The target is a ChaB family protein.

Target sequence: MPYQSNDELPESVRNNLPKHAQDIYRKAFNSAWDEYKNPEDRRGNDSREEVAHKVAWSAVKNEYHKEEGEWVRDES

Starting minibinder sequence: SNNAGKPPSKADAARMKEIFTKTVARMKKKLPPAEAERLSSEIDTVLLNAHSIEEFDRRTFEVVAGNDDAFESFMDSVED

Modelled complex:
């Protein structure tokens, strides 16, 4: 189910990720939710929601890493 | 695929158990033993009562909301 605002994200996402990372999570989730509507486009037996969570989490980790209990943006 | 009183599908049950097992293993590496055991017990209760993978994920999100290491452990397991 697509998220219209960060307030609709799971509490764990809202409590544990910085606001910009939440934006990334939401956009990637919604994009994947739309892209993988049909089961034949998914890998394995993942549900639509599972695929969307996977893509969202991967997108967050492409830009953020955890450092001493804090999520910080990847920039060198 | 579920309503109150119905078991999850075989595919959902297998995936939920896989996520649970991986999450527990990850939490044991990151959390103090007592906290890992407590959260594992809470997620096990979710596993036993969930009627679908969607319900399992939603309830597990609630269990891990207050612990960043547990949240990360769960999300990494979902990604796997």
């Amino acid at each position: 189910m697509p998220y219209q605002s960060n307030d609709e994200l799971p509490e764990s996402v809202r409590n544990n990720l910085p606001k910009h990372a939440q934006d990334i999570y939401r956009k990637a989730f919604n994009s994947a939710w739309d892209e993988y509507k049909n089961p034949e486009d998914r890998r394995g037996n993942d549900s639509r929601e599972e695929v969307a969570h996977k893509v969202a989490w991967s997108a967050v980790k492409n830009e953020y890493h955890k450092e001493e209990g804090e999520w910080v943006r990847d920039e060198s | 695929s579920n309503n109150a009183g119905k078991p999850p599908s075989k595919a959902d049950a297998a995936r939920m158990k896989e996520i649970f097992t991986k999450t527990v293993a990850r939490m044991k590496k990151k959390l103090p033993p007592a906290e890992a055991e407590r959260l594992s017990s809470e997620i096990d209760t979710v596993l036993l009562n969930a009627h679908s993978i969607e319900e399992f994920d939603r309830r597990t999100f609630e269990v891990v909301a207050g612990n960043d290491d547990a949240f990360e452990s769960f999300m990494d397991s979902v990604e796997d």

All structures and binding effects described here come from computation, not from measurement.

The first mutant carries the binder swap E72->D, which is computed to be strongly unfavorable relative to the parent (the best design so far, here the starting one). On binder helix 4, E72 forms a salt bridge with target K66 and rests against target W71. Aspartate keeps the charge but is one methylene shorter. The mutant cannot be placed reliably on the target, so a need for glutamate's reach is only an inference.

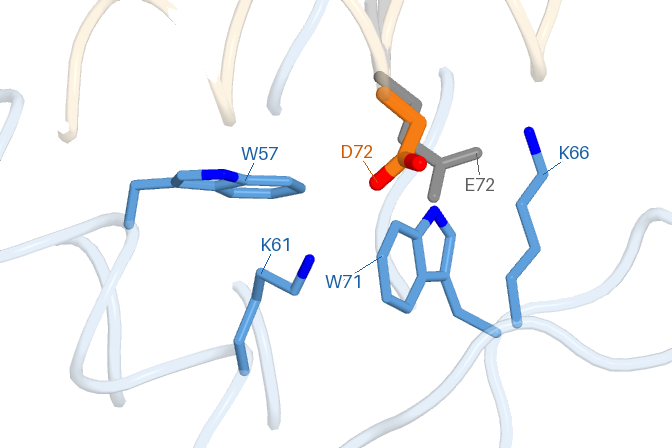
E72->D, with the old side chain in gray, the new one in orange, and target W57, K61, K66 and W71 in blue. The close-ups each come from a single predicted structure, whose polar contacts are dashed; a bond that most other predictions lack is treated as absent in the text.

With F71->L, predicted affinity falls sharply. The parent's phenyl ring projects from helix 4 into a site lined by target S12, V13, N16, L17 and W57. Leucine is also hydrophobic but may be too small to fill this space, although the mutant's binding geometry is uncertain.

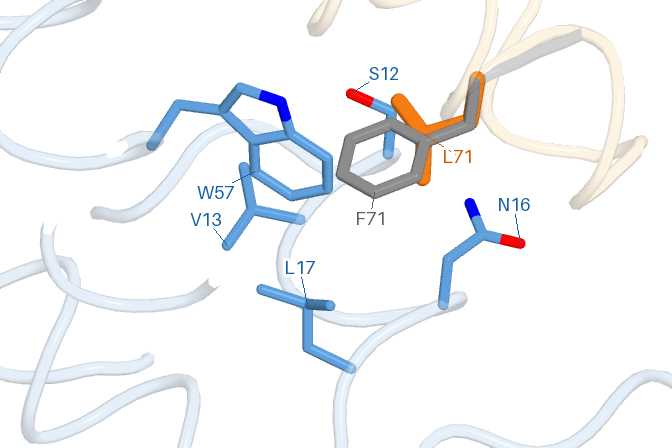
F71->L, overlaid on the parent's pose, with target S12, V13, N16, L17 and W57.

A65->K is predicted to weaken binding. On binder helix 3, A65 lies against target E11 and S12 and makes a backbone hydrogen bond to target N16. Lysine could in principle pair with that glutamate, but no dependable model of the complex emerges to show what it does.

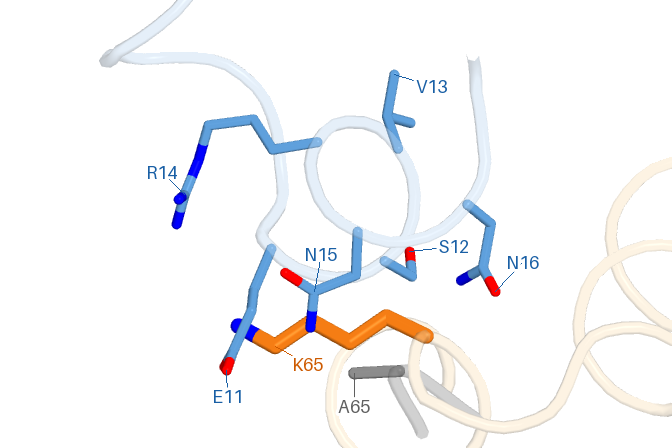
A65->K, overlaid on the parent's pose, with target E11, S12, N15 and N16.

The swap M75->Y is predicted to be very harmful. The flexible methionine on helix 4 fits against the rings of target Y25 and W57. A rigid, bulkier tyrosine may be hard to accommodate there, though its placement is unresolved.

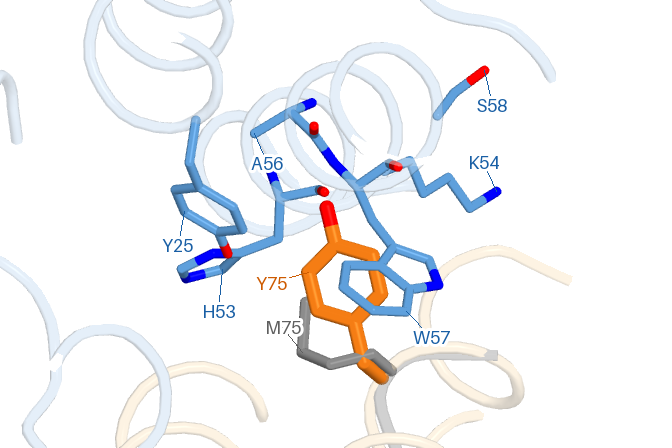
M75->Y, overlaid on the parent's pose, with target Y25, H53 and W57.

I53->K is expected to reduce affinity. Binder I53, on helix 3, touches target E50, so a positive charge might seem suitable. The mutant has no well-defined bound arrangement, and the loss of isoleucine's nonpolar packing is just one possible cause.

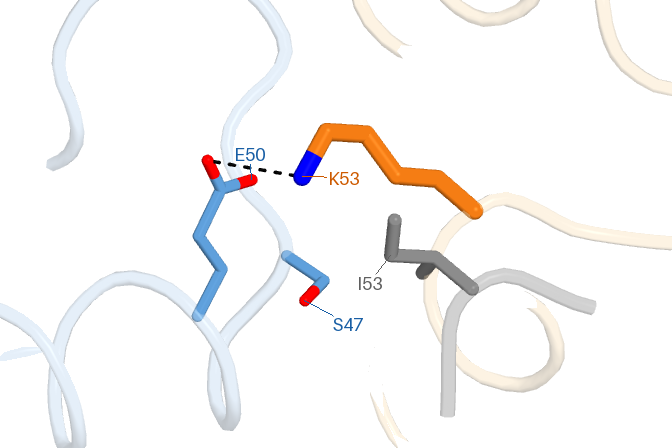
I53->K beside target S47 and E50.

For A65->Q, predicted affinity falls. The binder shifts, and glutamine finds no stable partner in place of alanine's contacts with target E11, S12 and N16. Binder M75 gains contact with target H53, but binder E54 leaves target E49, binder F71 leaves target N16, and binder D68 loses its hydrogen bond to target W71. The cost therefore seems to be spread across the interface.

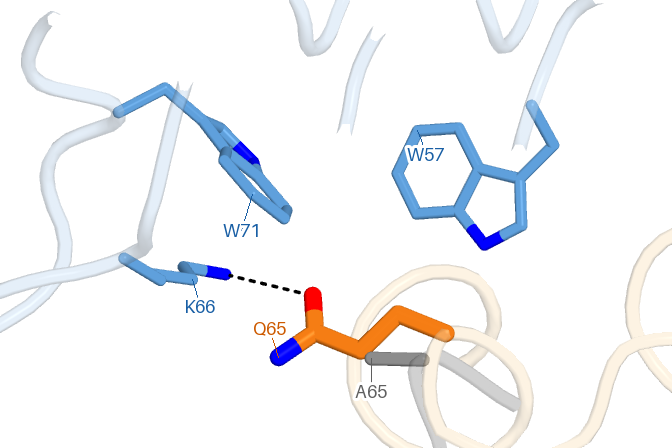
A65->Q, with the parent overlaid on the new pose, and target W57, K66 and W71.

E79->N is computed to be unfavorable. Near the end of binder helix 4, E79 leans on target W57 and forms a salt bridge with target K61. The shorter, neutral asparagine cannot make that ion pair, but the modelled complex is too uncertain to establish the cause.

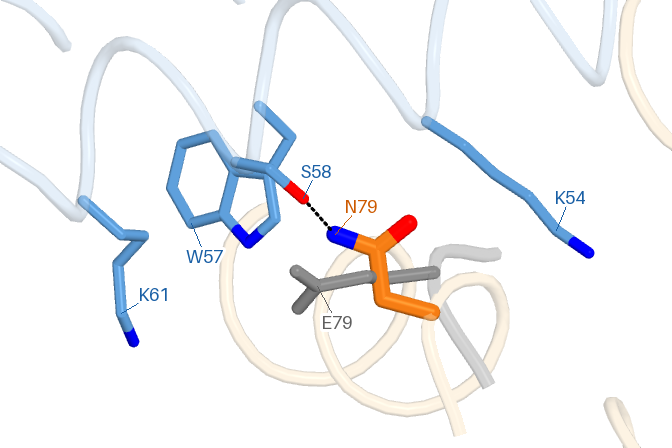
E79->N near target K54, W57, S58 and K61.

At the same position, E79->S is predicted to weaken binding. Serine only grazes target K54 and W57, and the salt bridge to target K61 is gone. In this parent, nothing appears to make up for the lost contacts.

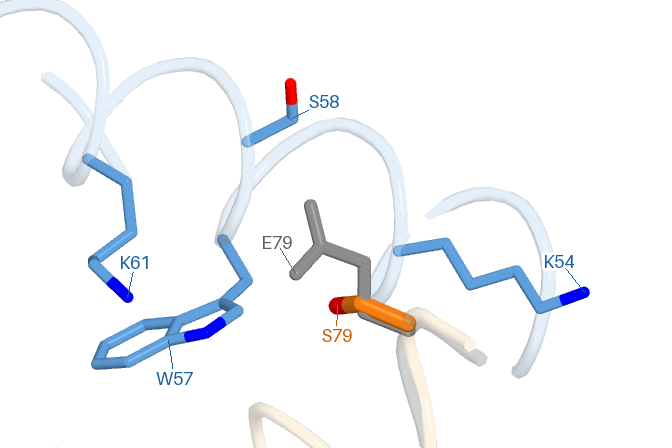
E79->S near target K54, W57, S58 and K61.

With D57->I, predicted affinity rises sharply. The aspartate on binder helix 3 holds a negative charge close to target E50, whereas isoleucine packs against that residue. Replacing repulsion with nonpolar contact probably accounts for the gain, and this mutant becomes the parent.

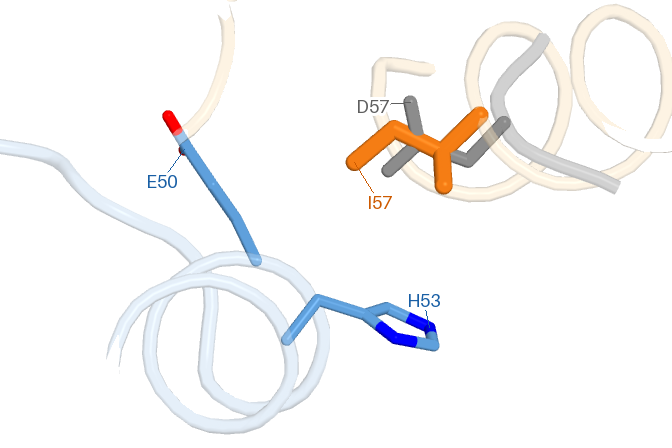
D57->I beside target E50 and H53.

One helical turn away, E54->D is predicted to strengthen binding. In the parent, E54 hydrogen-bonds to target S47 and lies against both it and target E49. Aspartate keeps the hydrogen bond and the E49 contact, but brings its own negative charge near that glutamate. These contacts do not explain the improvement. The swap is carried forward.

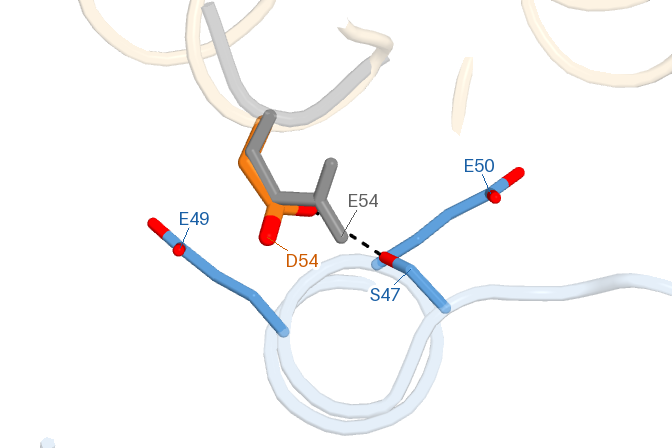
E54->D beside target S47, E49 and E50.

D68->E is predicted to be harmful. Either acid on binder helix 4 touches target N16, pairs with target K66 and hydrogen-bonds to target W71. With glutamate, however, the backbone hydrogen bond to N16 is absent, while binder E72 gains packing against target W57 and K66. The extra methylene may disturb the fit of this polar cluster, and D68 is retained.

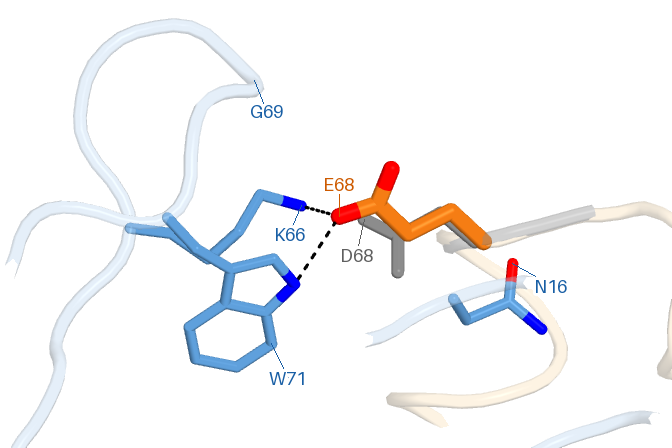
D68->E with target N16, K66, G69 and W71.

The swap E79->A is predicted to be harmless, with no clear gain. Alanine gives up the salt bridge to target K61 and merely brushes target K54, W57 and S58, and binder A65 loses a backbone hydrogen bond to target N15. Meanwhile, binder E72 picks up K61 and binder D68 settles against target K66. This compensation may be why alanine is tolerated where asparagine and serine, on an earlier parent, are not. The parent keeps E79.

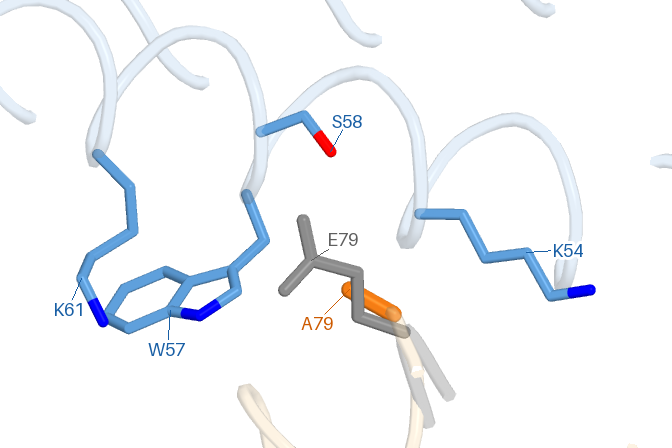
E79->A near target K54, W57, S58 and K61.

F61->M is expected to enhance affinity. Phenylalanine on binder helix 3 contacts target P10, S12 and H53, of which methionine retains P10 and H53. Binder I57 now also reaches H53, while binder A65 loses its backbone hydrogen bond to target N15. The more flexible side chain may let the helix seat better, and this mutant becomes the parent.

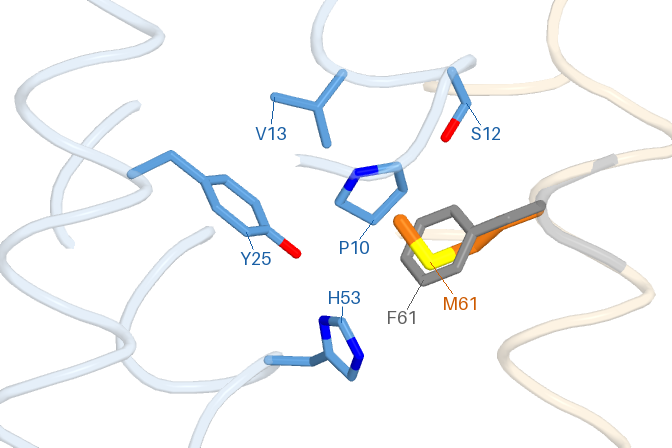
F61->M with target P10, S12, V13, Y25 and H53.

For E72->H, predicted affinity falls steeply. Histidine lies against target W57, K66 and W71, and binder A65 regains its backbone hydrogen bond to target N15, but the salt bridge to K66 disappears. Packing by a largely neutral ring apparently cannot replace the charge pair.

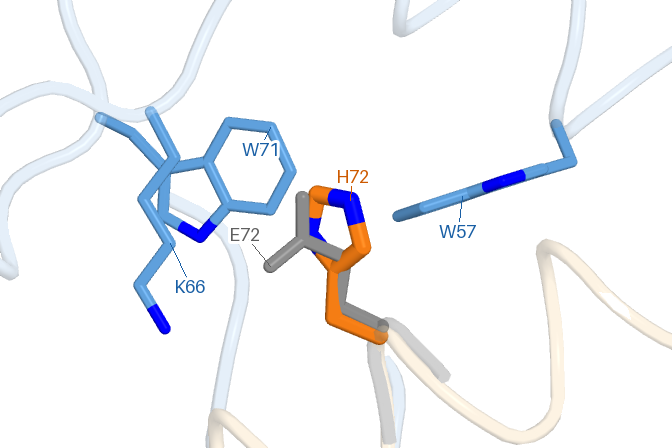
E72->H with target W57, K66 and W71.

Made on the current parent, A65->K leaves predicted affinity about the same. Lysine preserves alanine's contacts with target E11, S12 and N16, adding a salt bridge to E11 and a backbone hydrogen bond to target N15. Binder E62 now sits near the like charge of E11, which may offset these gains. The swap is not kept, but its differing outcomes suggest that tolerance here depends on the rest of the binder.

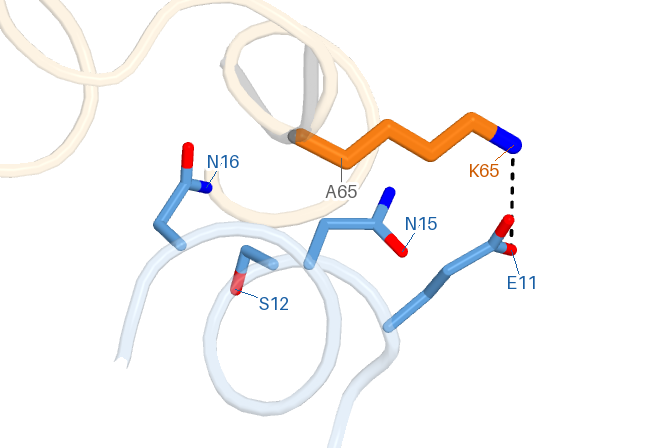
A65->K beside target E11, S12, N15 and N16.

F71->Y is computed to be highly unfavorable. The binder adopts a different pose, in which tyrosine meets target K61 instead of the site formed by target S12, V13, N16, L17 and W57. That site may have neither room nor a partner for the added hydroxyl. Together with the leucine mutant, this suggests a close match to phenylalanine.

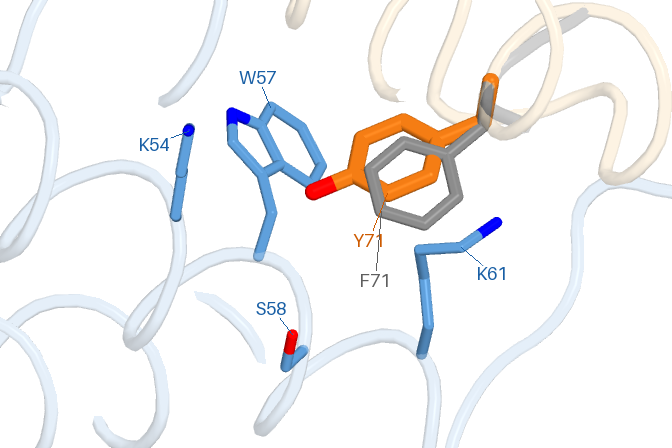
F71->Y, with the parent overlaid on the new pose, and target K54, W57, S58 and K61.

E72->Y is predicted to weaken binding greatly. Tyrosine contacts target W57, K66 and W71 and hydrogen-bonds to W71 and the backbone of target N16, while binder A65 gains a backbone hydrogen bond to target N15. Yet position 72 loses its salt bridge to K66, and binder D68 its hydrogen bond to W71. Taken with aspartate and histidine, the result implies that both the charge and the length of glutamate matter.

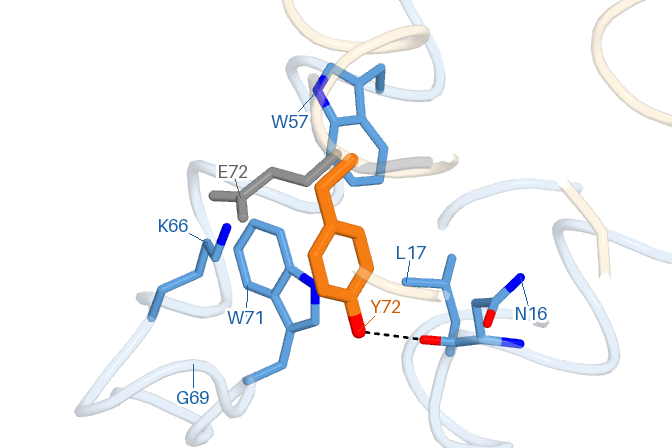
E72->Y with target N16, W57, K66 and W71.

On binder helix 1, R15->L is computed to be roughly neutral. Arginine pairs with target E50 but also lies near the positive target K54. Leucine only skims target N45, D46 and E50, while binder I53 gains contact with E50 and binder E79 a hydrogen bond to target S58. These gains and the relieved repulsion may balance the lost salt bridge. R15 stays.

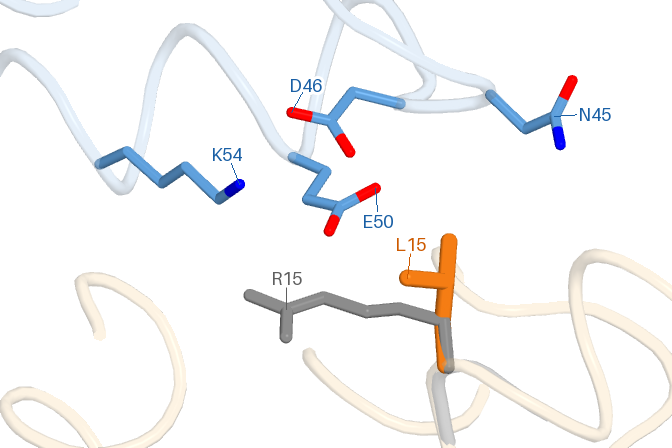
R15->L near target N45, D46, E50 and K54.

With A65->T, predicted affinity is essentially unchanged. Threonine maintains the packing against target E11 and S12 and the backbone hydrogen bond to target N16, and also touches target N15. The added contact seems to contribute little, and alanine remains.

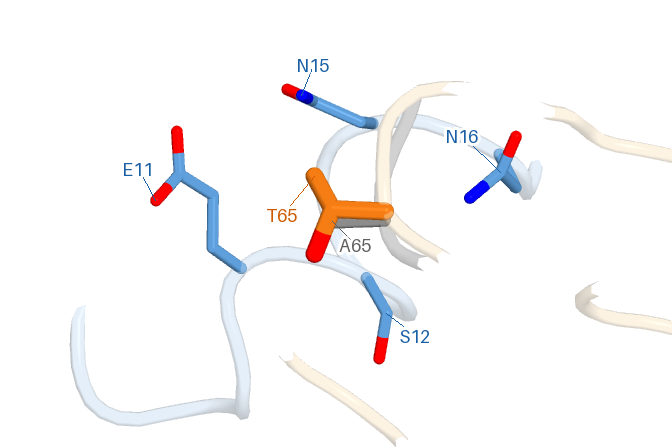
A65->T beside target E11, S12, N15 and N16.

The best design overall is E54->D/D57->I/F61->M, which is predicted to bind far more strongly than the starting design and has a confidently modelled interface. All three swaps lie on helix 3.

Final sequence: SNNAGKPPSKADAARMKEIFTKTVARMKKKLPPAEAERLSSEIDTVLLNAHSIDEFIRRTMEVVAGNDDAFESFMDSVED

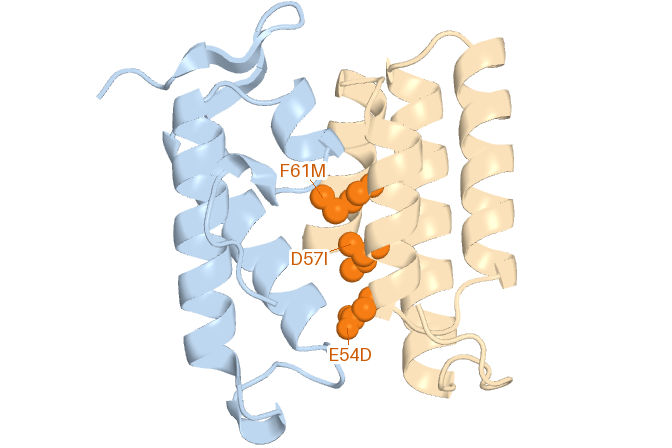
The final complex, with the target in pale blue, the binder in pale orange, and the side chains of E54->D/D57->I/F61->M as orange spheres.

Against this target, the predictions favor a binder whose helix 4 combines closely fitted hydrophobic residues with acidic neighbors. They favor phenylalanine at 71 for the site around target V13, L17 and W57, and methionine at 75 against target Y25 and W57. Binder D68, D69 and E72 pair with target K66, and binder D76 and E79 with target K61, although D69 and D76 are untested. Length appears to matter as well as charge, with aspartate preferred at 68 and glutamate at 72.

On helix 3, the predictions favor nonpolar isoleucine at 57 against target E50 and H53, flexible methionine at 61 against target P10 and H53, and aspartate at 54 beside target S47. Binder positions 15, 65 and 79 tolerate some swaps in the improved parents, without clear benefit. The choices computed to be most costly are an aspartate at 57 next to target E50, a smaller or hydroxylated side chain at 71, a bulky ring at 75, and a shorter acid or a ring at 72.